Client: The target is a DUF2622 domain-containing protein: MAQFVTRVELLNASSDDYEKLHGEMKKRFFERNISGDDGKTYTLPTATYSIDSSLPIEEVRNSAVSAAAETGKVAWVITSGSTLSWSLPIEQ

The starting nanobody, numbered sequentially like the target, is: QVQLVETGGGLVQAGGSLRLSCVASGGTYRLESVGWFRQAPGKERDFVAGIILDSGTTYYQDSVKGRFTISRDNAKNTVYLQMNSLKPEDTAVYYCKALFSSYSNPNDWVDVWGRGTLVTVSS

The two are predicted to dock like this:
Amino acid sequence: MAQFVTRVELLNASSDDYEKLHGEMKKRFFERNISGDDGKTYTLPTATYSIDSSLPIEEVRNSAVSAAAETGKVAWVITSGSTLSWSLPIEQ
Amino acid sequence: QVQLVETGGGLVQAGGSLRLSCVASGGTYRLESVGWFRQAPGKERDFVAGIILDSGTTYYQDSVKGRFTISRDNAKNTVYLQMNSLKPEDTAVYYCKALFSSYSNPNDWVDVWGRGTLVTVSS
């Protein structure tokens, strides 16, 4: 079980393309927030997602690649399962 | 308005089979995707299998590929998890999670967890 963070950048994309992306990521159980060790939930930056899973990191990345493909846009995708430090607002 | 009910859990011998059902009722909401998750004693809830309902695309955790099959019955608004060749390691409470969207506002997402159904696989 690990916490993964994935950032997706859609190239030449509109705000509507990113709304499509958010829906496709949500269908695959990614969240736009992240839970901290303090038990609080924080808002992630634009097109940045978290998921807690025992899946291999490559399968987490591939799930995000599949979500981005539904937009029809070229996408850059990076997934990390490493220790994170952040300065983010608490999610309302 | 939105509800999920899991059924089909129980006690089964290793090598046996069970079929879990997740019955969704969304009222004015459209069912978008369903995932099965499981929580073994002392562990976090973890993804098992998922289906995206408009495309029929399915996803499986590696440890269940070839043994578990997720499927749907559109007429009954029901998603099934067929679990074959069960192992003691599959013992867990199984939860379904559903994502709904509003017909009137497609960006209005609601996610709901079921109450869970216990699966015990004896050796």
């Amino acid at each position: 079980m690990a916490q993964f963070v994935t950032r997706v950048e859609l190239l030449n994309a509109s705000s509507d393309d990113y709304e499509k992306l958010h829906g496709e990521m949500k269908k695959r159980f990614f969240e736009r927030n992240i839970s901290g060790d303090d038990g609080k939930t924080y808002t992630l930056p634009t097109a940045t997602y978290s998921i807690d899973s025992s899946l291999p990191i490559e399968e987490v990345r591939n799930s995000a690649v599949s979500a981005a493909a539904e937009t029809g846009k070229v996408a850059w995708v990076i997934t990390s399962g490493s220790t994170l430090s952040w300065s983010l607002p608490i999610e309302q | 308005q939105v509800q999920l009910v899991e059924t089909g859990g129980g006690l089964v011998q290793a090598g046996g089979s069970l079929r879990l059902s997740c019955v969704a009722s969304g009222g004015t909401y459209r069912l978008e995707s369903v995932g099965w998750f499981r929580q073994a004693p002392g562990k976090e809830r973890d993804f098992v299998a998922g289906i995206i309902l408009d495309s029929g695309t399915t996803y499986y955790q590696d440890s269940v590929k070839g043994r578990f099959t997720i499927s749907r019955d559109n007429a009954k608004n029901t998603v099934y998890l067929q679990m074959n060749s069960l192992k003691p390691e599959d013992t867990a409470v199984y939860y379904c999670k559903a994502l709904f969207s509003s017909y009137s506002n497609p960006n209005d997402w609601v996610d709901v967890w079921g109450r869970g159904t216990l699966v015990t696989v004896s050796s």

Consultant: Every structure and effect on binding here comes from computation rather than experiment.

Client: Does Y103I in the nanobody reduce binding?

Consultant: No, predicted binding holds. Neither side chain at this CDR3 position keeps a steady contact with the target. The starting sequence remains the working design.

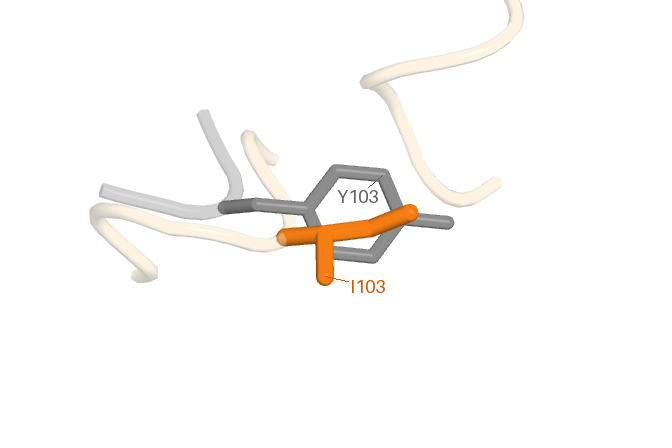
Y103I, with the old side chain gray and the new orange; target residues, blue in close-ups, are too distant to appear. Each close-up shows one of several predicted models, with close polar atoms joined by dashes; the text goes by what most predictions agree on, which may be fewer bonds.

Client: Is V34A/D54S/D111E likely to be harmful?

Consultant: Yes, likely harmful. In the working design, V34 in CDR1 grazes target F29, while D54 in CDR2 and D111 in CDR3 form salt bridges with target K27 and K26, respectively. The mutant cannot be placed reliably, and no single replacement can be blamed.

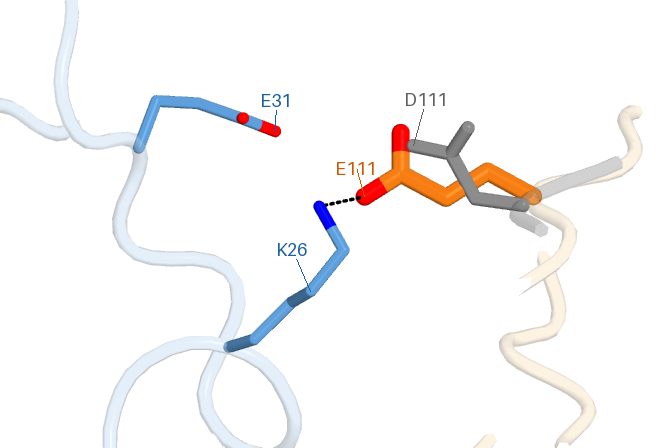
D111E beside target K26 and E31.

Client: Would dropping L53W/Y59N/S102D mean missing a better binder?

Consultant: Yes, keep it; it is predicted to bind better and becomes the working design. In CDR2, Y59 packs against and hydrogen-bonds to target R28, whereas N59 only brushes target L55. Positions 53 and 102 have no steady contact before or after, and D54 loses its bridge to target K27. These contacts don't explain the gain.

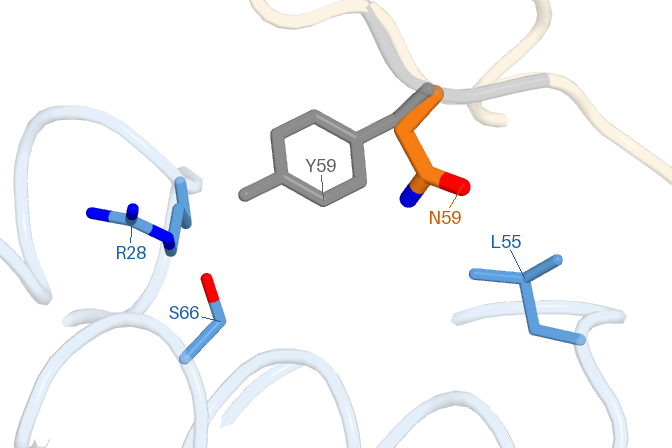
Y59N with target R28, L55 and S66.

Client: Give a verdict on V34Y: tighter, looser or the same?

Consultant: Looser, by prediction. Both side chains just graze target F29, so the larger ring adds no contact. It may be awkward to accommodate within the nanobody itself.

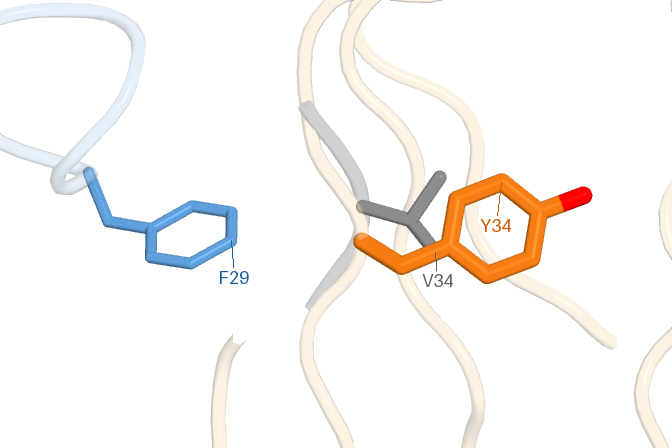
V34Y near target F29.

Client: Could you tell me whether T28S/Y29F/N59Y hurts the interaction?

Consultant: Yes, it likely does. Nanobody positions 28 and 29 in CDR1 stay off the target, and the restored Y59 only skims target K27, R28 and F29. Elsewhere, E32 and K97 lose their salt bridges to target K27 and E31, and F47 stops packing against target F29. The interface seems to shift, though the responsible replacement is unclear.

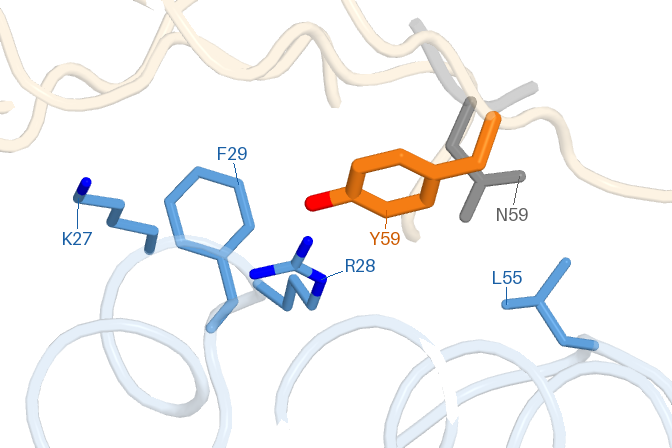
N59Y with target K27, R28, F29 and L55.

Client: Does the L99D mutant lose affinity?

Consultant: No, it gains predicted affinity and becomes the working design. L99 in CDR3 lies against target K26 and K27; aspartate keeps the K26 packing and adds a salt bridge to it. Nanobody N107 now meets target E19, although K97 comes near the like-charged target K26. A small polar side chain probably suits these helix lysines better than leucine.

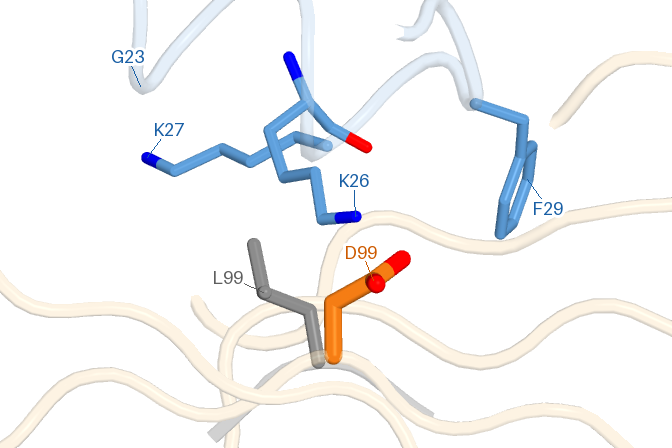
L99D with target G23, K26, K27 and F29.

Client: Does D111S reduce binding?

Consultant: No, modelled binding holds, and D111 stays. Aspartate packs against target K26 and pairs with its charge, but also sits near the acidic target E31. Serine simply hydrogen-bonds to that lysine, so the lost attraction and lost repulsion may cancel.

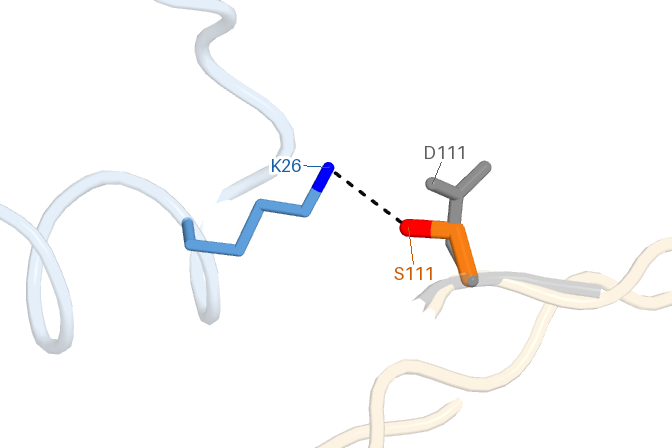
D111S beside target K26.

Client: Is G35S/N107S/D111P likely to be harmful?

Consultant: Yes, likely very harmful, with no dependable binding position. Beforehand, G35 in CDR1 grazes target F29, N107 rests on target E19 and D111 bridges to target K26. Proline could distort CDR3, or serine could crowd position 35, but the effects aren't separated.

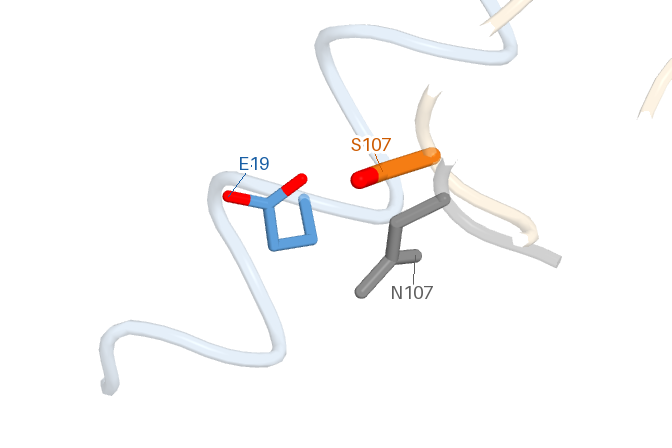
N107S near target E19, with the mutant overlaid on the working design's pose.

Client: I'm tempted to drop E32D. Would I miss a better binder?

Consultant: No, drop it; predicted binding declines sharply. E32 in CDR1 packs along target K27 and forms a salt bridge with it, while the mutant has no reliable placement. Aspartate keeps the charge but is one carbon shorter, suggesting that reach matters.

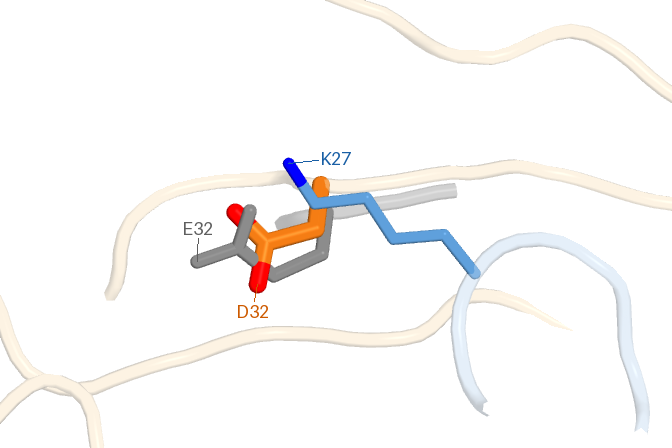
E32D beside target K27.

Client: What's the verdict on D99L/S104R/D111E?

Consultant: Much looser, as modelled. L99 regains packing on target K27 but cannot bridge to target K26. E111 keeps aspartate's contacts, and position 104 stays off the target. I52 also loses its packing on target R28, and N107 on target E19. Undoing L99D plausibly contributes, but the other replacements may too.

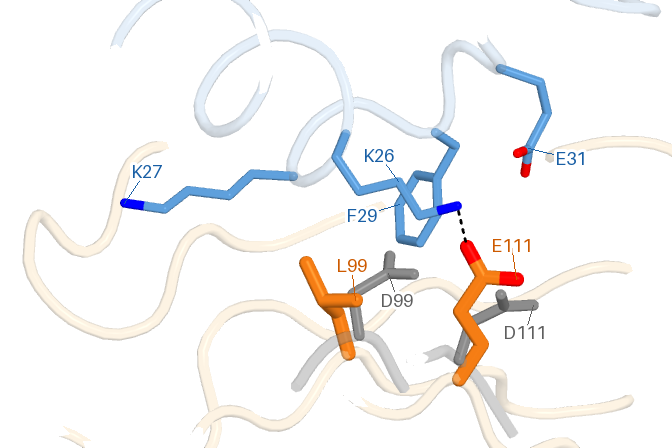
D111E and D99L with target K26, K27, F29 and E31.

Client: Is I52D likely to hurt the interaction?

Consultant: Yes, it likely hurts badly, leaving no trustworthy pose. I52 in CDR2 packs against target K27 and R28. An acid might look attractive there, but those side chains have long hydrocarbon stems, which probably favor a nonpolar neighbor.

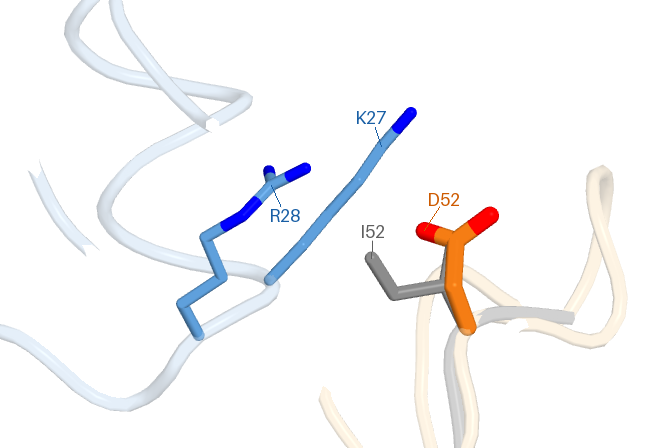
I52D near target K27 and R28, overlaid on the working design's pose.

Client: Does the E32L mutant lose affinity?

Consultant: Yes, much of the predicted affinity is lost, and its placement is uncertain. Leucine could offer packing but cannot replace the salt bridge to target K27. Together with E32D, this suggests the position needs both length and negative charge.

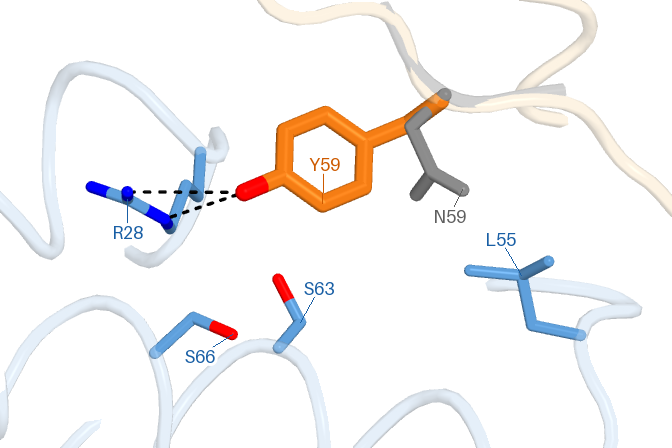
N59Y with target R28, L55, S63 and S66.

Client: Does N59Y alone reduce binding?

Consultant: Yes, predicted binding falls steeply. N59 only brushes target L55, whereas tyrosine recovers its hydrogen bond and packing with target R28, so the contacts don't explain the loss. This isolated reversal does suggest that Y59N contributes to the gain from L53W/Y59N/S102D.

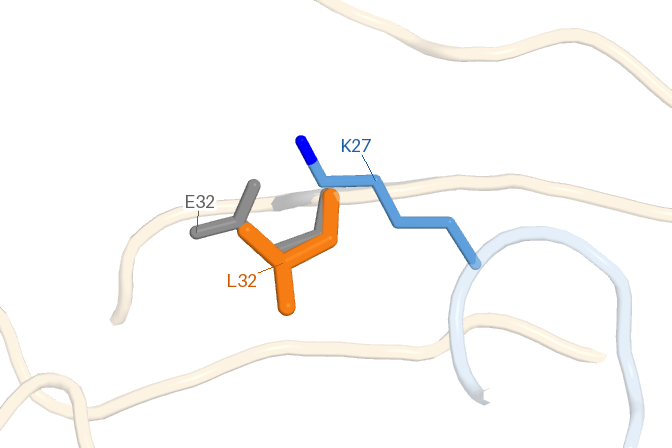
E32L near target K27, overlaid on the working design's pose.

Client: Is E32W/D99Y/D111Q likely to be harmful?

Consultant: Yes, likely very harmful, and no convincing complex emerges. It removes the acids that pair with target K27 and K26 and introduces two bulky rings. Lost charge and crowding are both plausible causes, and the other replacements of E32 suggest that losing it could suffice.

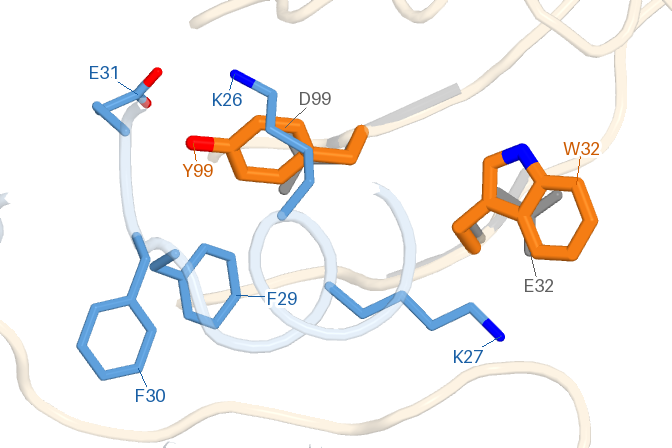
D99Y and E32W near target K26, K27, F29, F30 and E31, overlaid on the working design's pose.

Client: Would leaving out W109N cost me a better binder?

Consultant: No, drop it; expected binding declines greatly. W109 in CDR3 covers target G23, K26 and K27, while asparagine reaches only K26. Glycine has no side chain, so it probably leaves an open patch on the helix that a broad ring can fill.

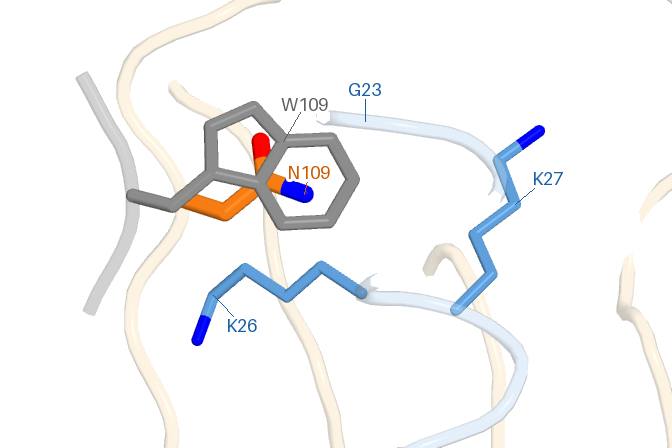
W109N with target G23, K26 and K27.

Client: And D99N: tighter, looser or the same?

Consultant: Tighter, by prediction, so it becomes the working design. Asparagine still packs against target K26 but trades the salt bridge for a hydrogen bond to that residue's backbone. I52 meanwhile loses its packing on target K27. Position 99 apparently benefits from a compact polar group and doesn't need a charge; unlike charged aspartate, the amide can donate hydrogen bonds.

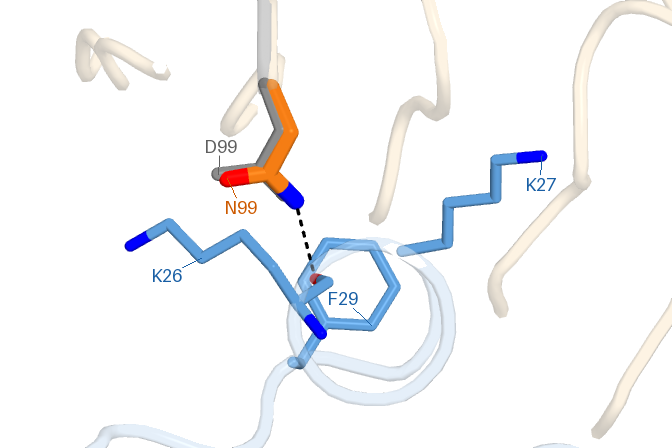
D99N with target K26, K27 and F29.

Client: Could you tell me whether I52S/N99R/W109Y hurts the interaction?

Consultant: Yes, it likely hurts severely, and the mutant cannot be positioned with confidence. It shrinks the side chains covering target R28 and G23, and swaps the amide bonded to target K26 for a long, positive arginine. Any of these could contribute.

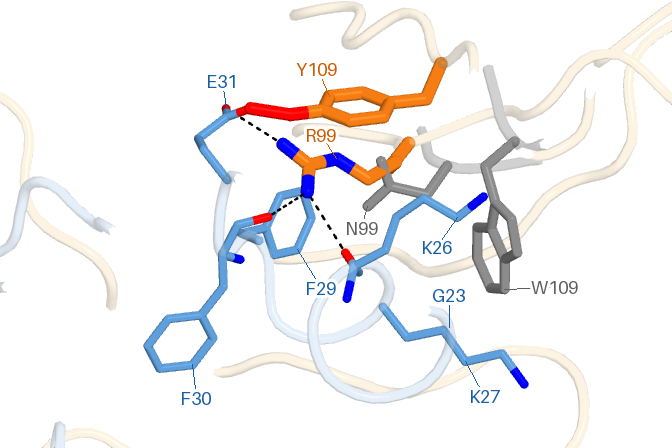
N99R and W109Y with target G23, K26, K27, F29, F30 and E31.

Client: Which design comes out best?

Consultant: The one carrying L53W/Y59N/L99N/S102D, which has a confidently modelled interface and is predicted to bind far better than the start: QVQLVETGGGLVQAGGSLRLSCVASGGTYRLESVGWFRQAPGKERDFVAGIIWDSGTTNYQDSVKGRFTISRDNAKNTVYLQMNSLKPEDTAVYYCKANFSDYSNPNDWVDVWGRGTLVTVSS

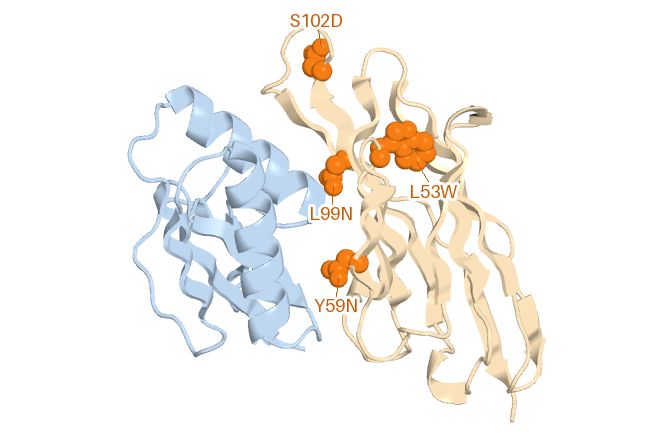
The final complex, with the target pale blue, the nanobody pale orange and side chains that differ from the start as orange spheres.

Client: What does this target want from a binder?

Consultant: The predictions favor a close fit around the target helix carrying G23, K26, K27 and R28. On the nanobody, that means glutamate at 32 for reach and charge, nonpolar isoleucine at 52, broad tryptophan at 109 and a compact polar residue at 99, preferably asparagine. Asparagine also beats tyrosine at 59, while 111 accepts aspartate or serine.

Around that core, framework F37 and F47 pack against target F29, D46 hydrogen-bonds to target S54, and K65 and K97 pair with target E59 and E31, though no mutant tests those positions.

The predictions argue against shortening or neutralizing E32, putting an acid at 52, shrinking W109, or placing tyrosine at 34 or 59. Neither an opposite charge nor an extra contact guarantees better predicted binding.